# Nanobody substitutions at a helix-and-loop surface of BIRC3

The nanobody covered a patch of human baculoviral IAP repeat-containing protein 3 (BIRC3) formed by two helical stretches and the loop between them. The first stretch offered mostly nonpolar and small side chains, while the second carried charges of both signs.

Target sequence: MGSSHHHHHHSSGLVPRGSHMLSCELYRMSTYSTFPAGVPVSERSLARAGFYYTGVNDKVKCFCCGLMLDNWKRGDSPTEKHKKLYPSCRFVQSLNSV

Starting nanobody: QVQLVETGGGLVQAGGSLRLSCAASGNSVRFLLMGWYRQAPGKQRELVAAIISSGIPFYADSVQGRFTISRDNAKNAVYLQMNSLTPEDTAVYFCNAFGLNPRDPERVIFYWGQGTQVTVSS

The predicted pose of the binder on its target:
């Protein structure tokens, strides 16, 4: 798992500290320090696709839509898999406009 | 070979301040992110603050407003100004950085310092 998740008591207007940090690709890359060796997808490609490391096995989570993926195989494209499985994710949609 | 060297730790009274410094020794490497983690006895290592090469900082909620991270890219150095310290800040503080693997730029290499003890007495 990367950095903070936030518990809140009754507020829809929480200060976006944790989610703001995870919107930064370099910060998402920083969550991979304990990522297992030998996983056949790169940390950069995972971070580029919106994912941060959960800290468990090879499981990653999108900062925007919360999609969780694991069991990565050689040949997988994190961006294409994200787009296929959750095309309505606002982060995924931002990748399409570029 | 890159080594991260921390300085500035020590014993301080609650309410006091410390400034930690960390610099890379060895070959010059451009770090994409530098930062500080800490580990108290019996706890997992946790992020304190990080700063990317453009100067944008990130802080753990527990230190927001009390700690300030900065970096000097020319010296490959990162600094943590710690104000309003409390006993809960007592931990070993580790400098951390990462850069791209030169043999495979799709992979990253993480670098860790040896750690410096910070002890805040009440």
């Amino acid at each position: 798992m990367g950095s903070s998740h936030h518990h809140h008591h009754h507020s829809s207007g929480l200060v976006p500290r944790g989610s703001h940090m995870l919107s930064c690709e370099l910060y998402r890359m920083s969550t991979y320090s304990t990522f297992p060796a030998g996983v056949p997808v790169s940390e950069r490609s995972l971070a580029r696709a919106g994912f941060y490391y959960t800290g468990v096995n090879d499981k990653v989570k999108c900062f925007c839509c919360g999609l969780m993926l694991d069991n990565w195989k050689r040949g997988d494209s994190p961006t294409e898999k994200h787009k296929k499985l959750y095309p309505s994710c606002r982060f995924v949609q931002s990748l399409n406009s570029v | 070979q890159v080594q991260l060297v921390e300085t500035g730790g020590g014993l301080v009274q609650a309410g006091g301040s410390l400034r930690l410094s960390c610099a890379a020794s060895g070959n010059s490497v451009r770090f994409l992110l530098m930062g500080w983690y800490r580990q108290a006895p019996g706890k997992q290592r946790e992020l304190v603050a990080a700063i990317i090469s453009s100067g944008i900082p990130f802080y753990a909620d527990s230190v927001q407003g009390r700690f300030t991270i900065s970096r000097d890219n020319a010296k490959n150095a990162v600094y943590l100004q710690m104000n309003s310290l409390t006993p809960e800040d007592t931990a070993v503080y580790f400098c951390n950085a990462f850069g791209l693997n030169p043999r495979d730029p799709e992979r990253v290499i993480f670098y860790w310092g040896q750690g410096t003890q910070v002890t805040v007495s009440s």

The binder's CDR1, CDR2 and a framework residue met the target between Met21 and Ser30, while CDR3 reached from target Leu26 across to Glu43, Arg44 and Arg48. Numbering is sequential along each chain and follows no antibody scheme. All complexes were modelled, and all outcomes were predicted rather than measured. Each design was made from, and compared with, the best one so far, called the parent.

## 1. L100F and E106D

In CDR3, Leu100 rested against target Arg44, while Glu106 hydrogen-bonded to target Ser42 and the Arg44 backbone and formed a salt bridge with Arg48. Together, L100F and E106D were expected to leave binding as it was, so the parent stayed.

Phe100 still lay against target Arg44, but the shorter Asp106 kept only a backbone hydrogen bond to Ser42. The contacts did not explain why those losses carried no apparent cost.

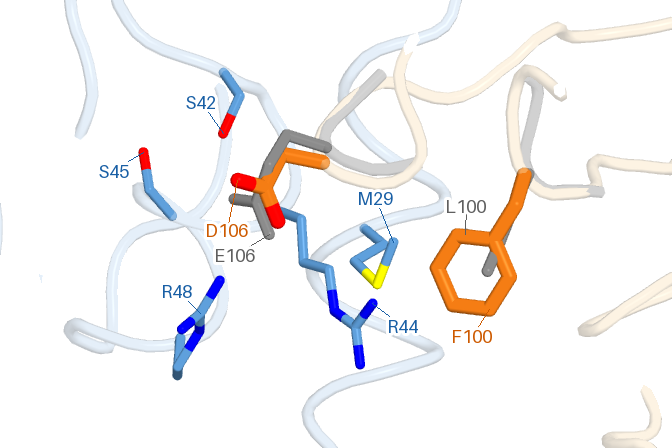
E106D and L100F near target Ser42, Arg44 and Arg48, with old side chains in gray, new ones in orange and target residues in blue. Throughout, dashed lines are the polar contacts of just the one model drawn; the text goes by what most predictions agree on, which may be fewer bonds.

## 2. R107T and F110Y

Arg107 in CDR3 hydrogen-bonded to the target backbone at Val39 and Val41, touched Ser42 and paired with Glu43. Binder Phe110 sat against target Ser30, Tyr32 and Ser33. The design with R107T and F110Y underperformed the parent in the prediction and was dropped.

No reliable binding pose emerged. Threonine lacks arginine's reach and charge, which may explain the loss, although the added hydroxyl at 110 could also have contributed.

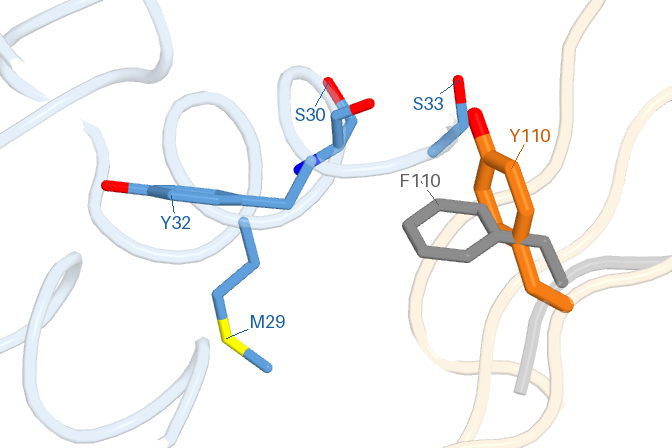
F110Y, overlaid on the parent's pose, beside target Ser30, Tyr32 and Ser33.

## 3. I52T

Ile52 in CDR2 lay against target Leu26. Introducing I52T raised the binder's predicted affinity, and this design became the parent.

Thr52 touched the same leucine, so the contacts gave no clear reason. Threonine keeps isoleucine's branching but is smaller and more polar, and perhaps fitted this spot more comfortably.

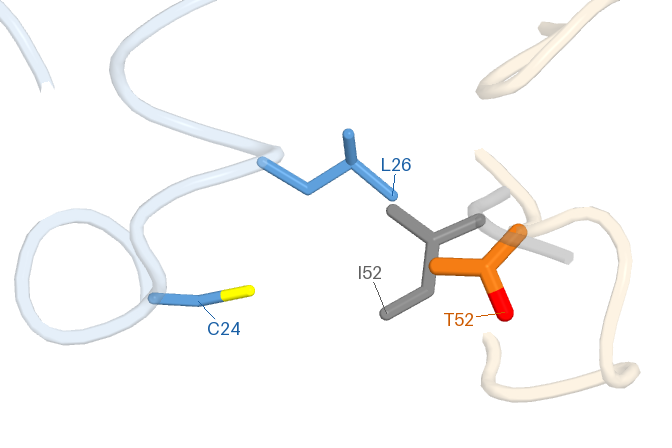
I52T beside target Cys24 and Leu26.

## 4. G99T and V108L

Within CDR3, Gly99 had no consistent contact with the target, and Val108 leaned on target Glu43. The variant with G99T and V108L probably bound better, according to the modelling, and both substitutions were carried forward.

Leu108 reached target Met29 as well as Glu43, while Thr99 found no steady partner. Extra nonpolar packing from the longer leucine was a plausible cause, though an effect of Thr99 on loop shape could not be excluded.

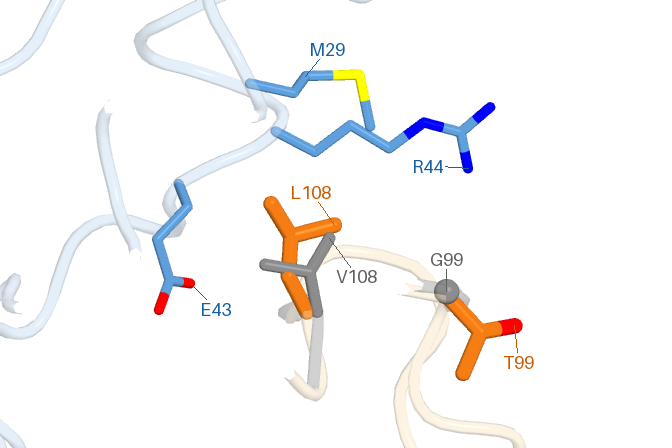
V108L and G99T with target Met29, Glu43 and Arg44.

## 5. L100D

Binder Leu100 packed against target Arg44. L100D was expected to leave binding about the same and was not kept.

Asp100 formed a salt bridge with that arginine, while framework Leu47 lost a contact with target Met21. The new charge pair may only have repaid the lost packing and the cost of stripping water from a carboxylate.

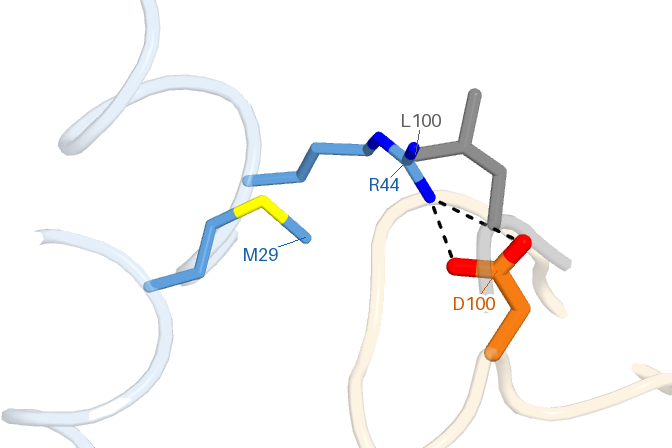
L100D near target Met29 and Arg44.

## 6. F98W

Phe98 in CDR3 covered target Met29 and Ser30. Set against the parent, F98W was predicted to underperform, so phenylalanine stayed.

Trp98 kept both contacts and added target Leu26, but binder Leu47 lost touch with target Met21. The bulkier ring may have disturbed how the nanobody sat on the helix.

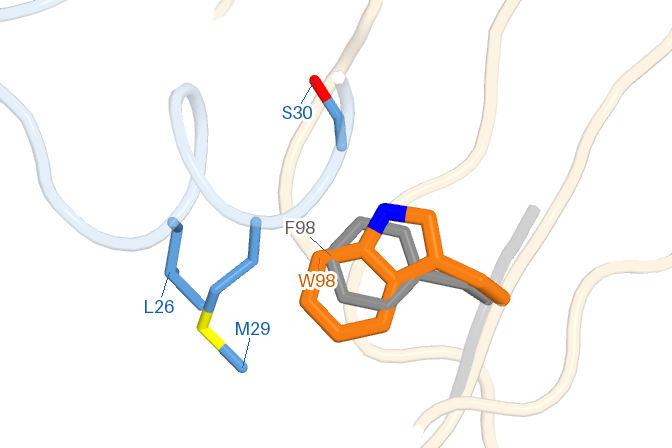
F98W against target Leu26, Met29 and Ser30.

## 7. P57T

Pro57 in CDR2 made no lasting contact with the target. Introducing P57T kept the predicted affinity about level, and the parent was retained.

Thr57 made no lasting contact either, consistent with a tolerant position outside the interface.

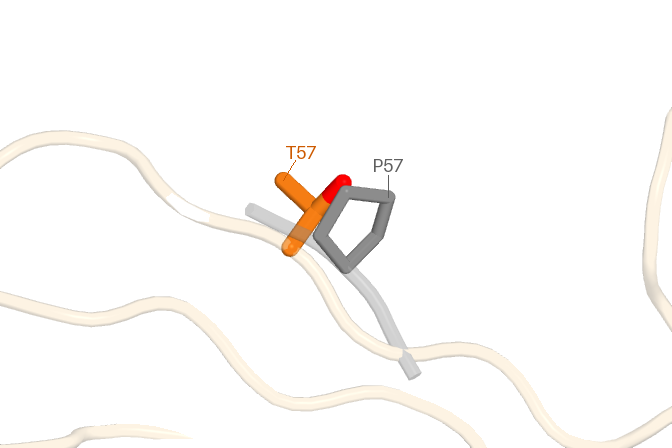
P57T, with no target residue close enough to be drawn.

## 8. L33N and R107K

Leu33 in CDR1 only grazed target Leu26 and Ser30, whereas binder Arg107 engaged target Val39, Val41, Ser42 and Glu43. The variant with L33N and R107K probably bound far worse, going by the prediction, and was discarded.

The binder could not be placed with confidence. Lysine preserves the charge but cannot reproduce arginine's spread of hydrogen bonds. That was a plausible cause, though it could not be separated from making position 33 polar.

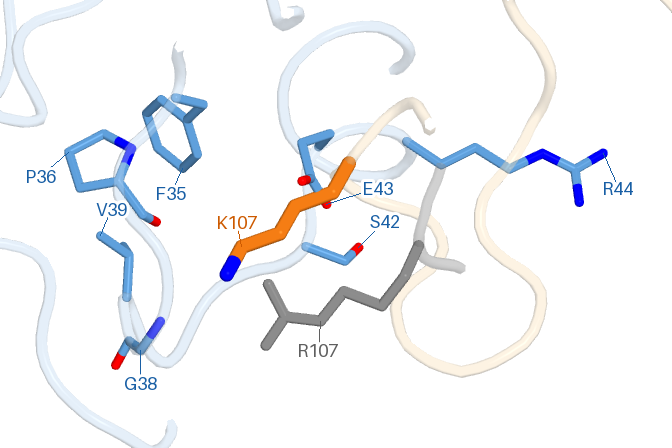
R107K, overlaid on the parent's pose, near target Val39, Ser42 and Glu43.

## 9. F110H

The ring of binder Phe110 lay on target Ser30, Tyr32 and Ser33. F110H was expected to weaken binding and was not adopted.

His110 touched the same residues, and framework Trp112 gained a contact with target Ser33. Since no partner was lost, the smaller, more polar ring presumably packed less favorably.

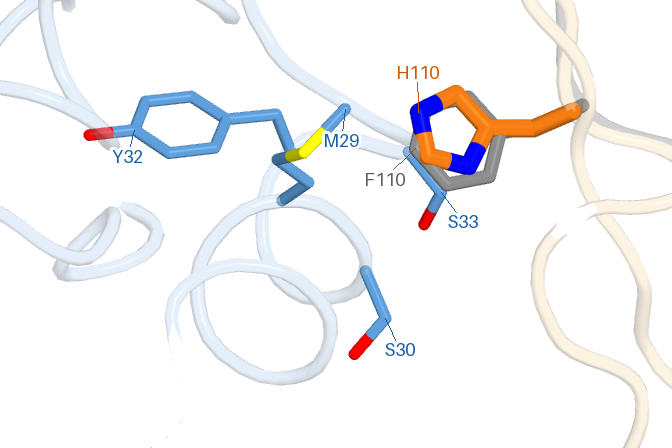
F110H beside target Ser30, Tyr32 and Ser33.

## 10. L100E and F110K

Binder Leu100 met target Arg44, and binder Phe110 met target Ser30, Tyr32 and Ser33. In predicted binding, L100E with F110K fell far short of the parent, which stayed.

Glu100 formed a salt bridge with target Arg44. Lys110 formed one with target Glu43 and hydrogen-bonded to the backbone of Tyr32 and Phe35. Other contacts appeared elsewhere, but binder Glu106 lost a hydrogen bond to target Ser42, and binder Leu47 left target Met21. Because an acid at 100 had been tolerated, lysine was the likelier problem: its new polar bonds may not have repaid the cost of burying a charge.

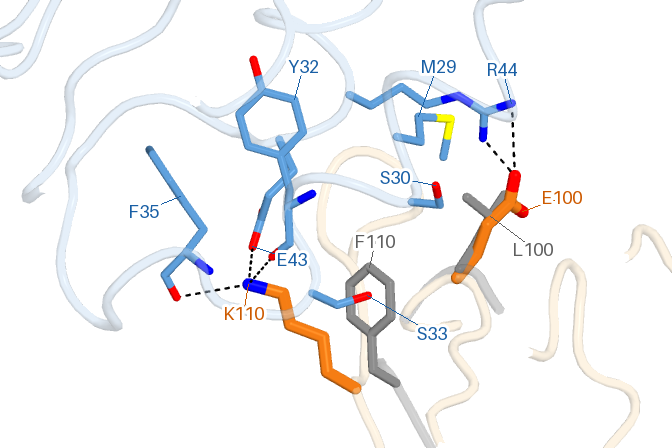
F110K and L100E with target Tyr32, Phe35, Glu43 and Arg44.

## 11. E106G

Glu106 tied CDR3 to target Ser42, Arg44 and Arg48 through its side chain and backbone. Introducing E106G sharply lowered the predicted affinity, so glutamate stayed.

The model gave no dependable pose. Glycine removes the carboxylate and loosens the backbone, so it may have undermined both kinds of interaction at once.

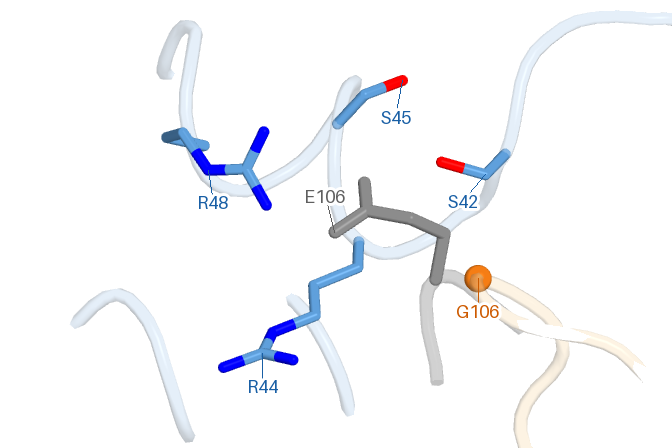
E106G, overlaid on the parent's pose, near target Ser42, Arg44 and Arg48.

## 12. F58W and E106Q

Phe58 in CDR2 rested on target Met21 and Cys24, while binder Glu106 held target Ser42, Arg44 and Arg48. The variant with F58W and E106Q was predicted to bind far worse and was set aside.

The pose shifted, and Trp58 met target Met21, Tyr27 and Pro16, the last in the construct's purification tag. Gln106 kept its backbone hydrogen bonds but lost the side-chain bond to target Ser42 and the salt bridge with Arg48. The missing charge, the larger ring or both could have been responsible.

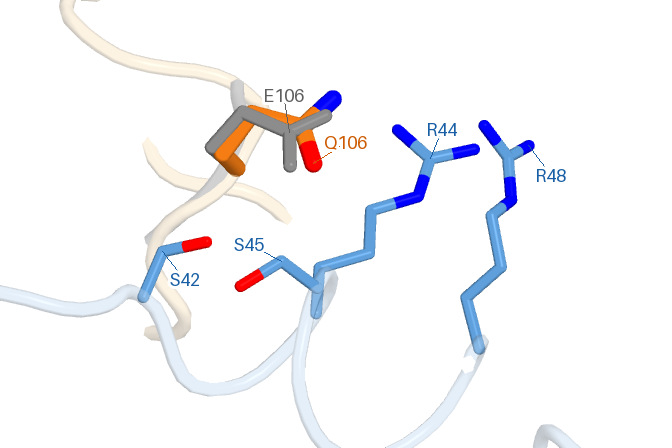
E106Q beside target Ser42, Arg44 and Arg48.

## 13. F58L

Binder Phe58 contacted target Met21 and Cys24. F58L was expected to leave binding essentially unchanged, and the parent stayed.

Leu58 settled against target Tyr27 instead, apparently exchanging one nonpolar contact surface for another of similar value.

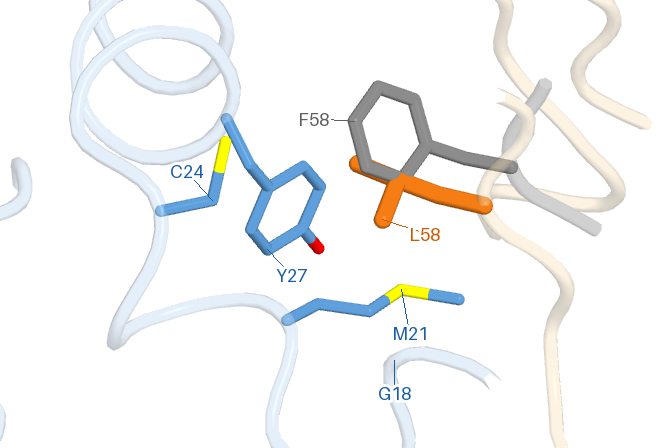
F58L near target Met21, Cys24 and Tyr27.

## 14. L33I and F58L

Binder Leu33 brushed target Leu26 and Ser30, and binder Phe58 lay on target Met21 and Cys24. L33I with F58L underperformed the parent in the prediction and was dropped.

Ile33 packed against target Leu26 and Tyr27, and Leu58 against target Met21 and Tyr27. That tyrosine gained a hydrogen bond from the backbone of binder Ile56 but lost its contact with binder Leu47. Since F58L alone had been neutral, the penalty likely came from isoleucine's different branching, alone or in combination with Leu58.

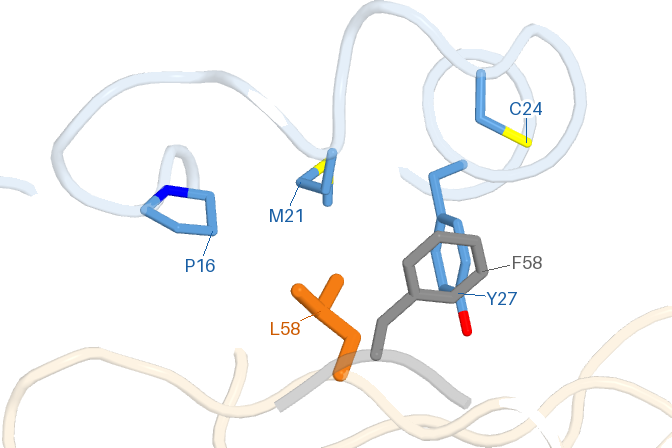
F58L with target Pro16, Met21, Cys24 and Tyr27.

## 15. S28T and P57T

Neither Ser28 in CDR1 nor Pro57 in CDR2 touched the target consistently. Introducing S28T and P57T raised the predicted affinity, and this design became the parent.

Neither threonine made a steady contact, although framework Trp112 now reached target Ser33. The earlier neutral result for P57T pointed to S28T or the combination. Any effect was probably indirect, and the contacts did not establish a mechanism.

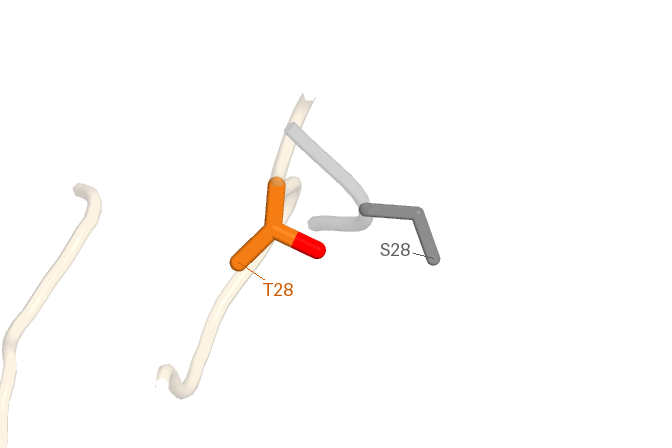
S28T, with the old binder overlaid on the new pose and no target residue close enough to be drawn.

## 16. T52I and L108V

Binder Thr52 touched target Leu26, and binder Leu108 spanned target Met29 and Glu43. T52I and L108V restored the starting residues at both positions. By the computed result, this variant probably bound far worse, and it was not kept.

Ile52 still met target Leu26, but Val108 only skimmed target Met29 and Glu43. Packing gained by binder Leu33 and Glu106 evidently did not compensate. The result fitted the earlier benefit of Thr52 and a need for reach at 108, without separating the two.

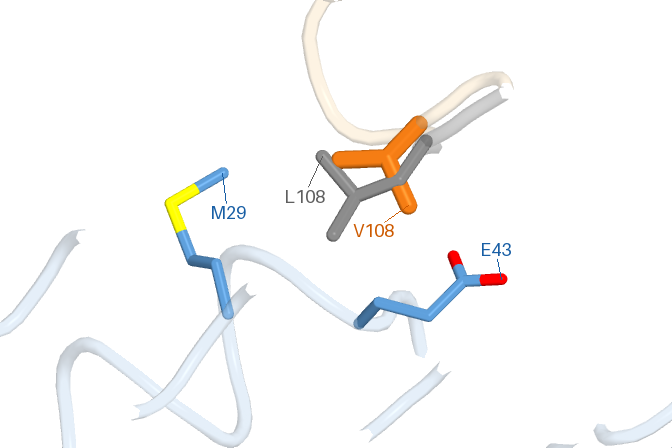
L108V beside target Met29 and Glu43.

## 17. F58I

In this parent, Phe58 contacted target Met21, Cys24 and Tyr27. F58I was expected to weaken binding greatly, so phenylalanine stayed.

Ile58 retained only target Tyr27. Leucine had been tolerated with that same lone contact, so lost contacts were an incomplete explanation. Isoleucine's branching near the backbone may have fitted poorly, or the newer parent may have depended more on the ring.

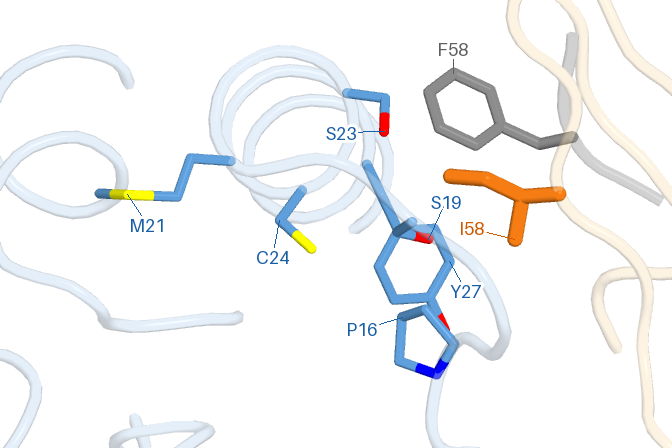
F58I near target Met21, Cys24 and Tyr27.

## 18. F58M and E106D

Binder Phe58 covered target Met21, Cys24 and Tyr27, while binder Glu106 bonded to target Ser42, Arg44 and Arg48. F58M with E106D trailed the parent by a wide margin in predicted binding and was discarded.

Met58 lost target Cys24, and Asp106 kept only the backbone hydrogen bond with target Arg44. Aspartate again seemed too short to reach target Arg48. It had been tolerated alongside L100F, however, so the drop could not be assigned to it alone.

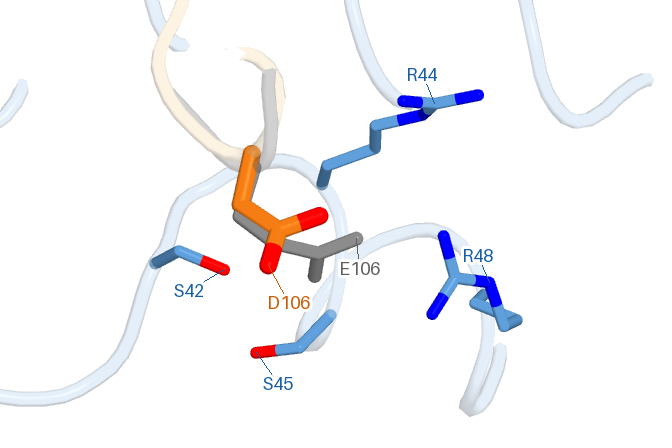
E106D beside target Ser42, Arg44 and Arg48.

## The best design and what the predictions favored

Design 15 was the best overall. It carried S28T, I52T, P57T, G99T and V108L, had a confidently modelled interface, and was predicted to bind far better than the starting nanobody.

Final sequence: QVQLVETGGGLVQAGGSLRLSCAASGNTVRFLLMGWYRQAPGKQRELVAAITSSGITFYADSVQGRFTISRDNAKNAVYLQMNSLTPEDTAVYFCNAFTLNPRDPERLIFYWGQGTQVTVSS

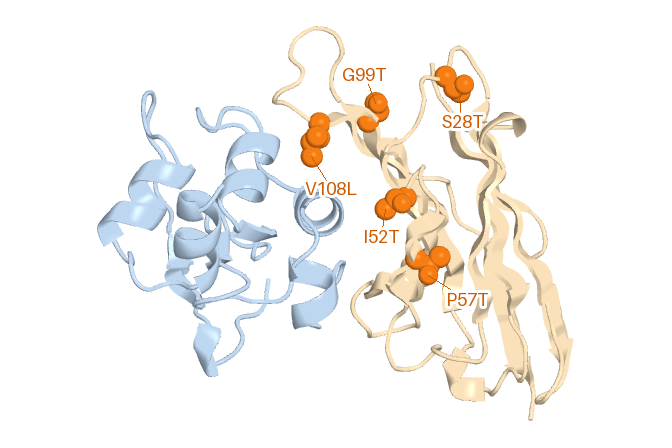
The whole final complex, with the target in pale blue, the binder in pale orange and the side chains that differ from the start as orange spheres.

On the target's charged side, the predictions favored a long acid at binder position 106, reaching target Ser42 and Arg48, and arginine at 107, engaging the target's loop backbone and Glu43. The evidence for arginine came only from paired substitutions. Binder position 100 was more permissive, and a salt bridge there brought no predicted gain.

Across the rest of the site, they favored closely fitted, mostly nonpolar side chains: Phe98 over target Met29 and Ser30, Phe110 against target Tyr32 and its neighboring serines, and Phe58 across target Met21, Cys24 and Tyr27. Met21 lay at the end of the tag, so that contact may not carry over to the native protein. The small Thr52 was preferred beside target Leu26, and Leu108, introduced with Thr99, appeared to supply useful reach toward target Met29.

The predictions argued against glycine at binder position 106, tryptophan at 98, isoleucine at 58, and histidine or probably a charge at 110. They favored preserving the Glu106 and Arg107 network and the fit of the phenylalanines over adding contacts with bulkier or more polar side chains.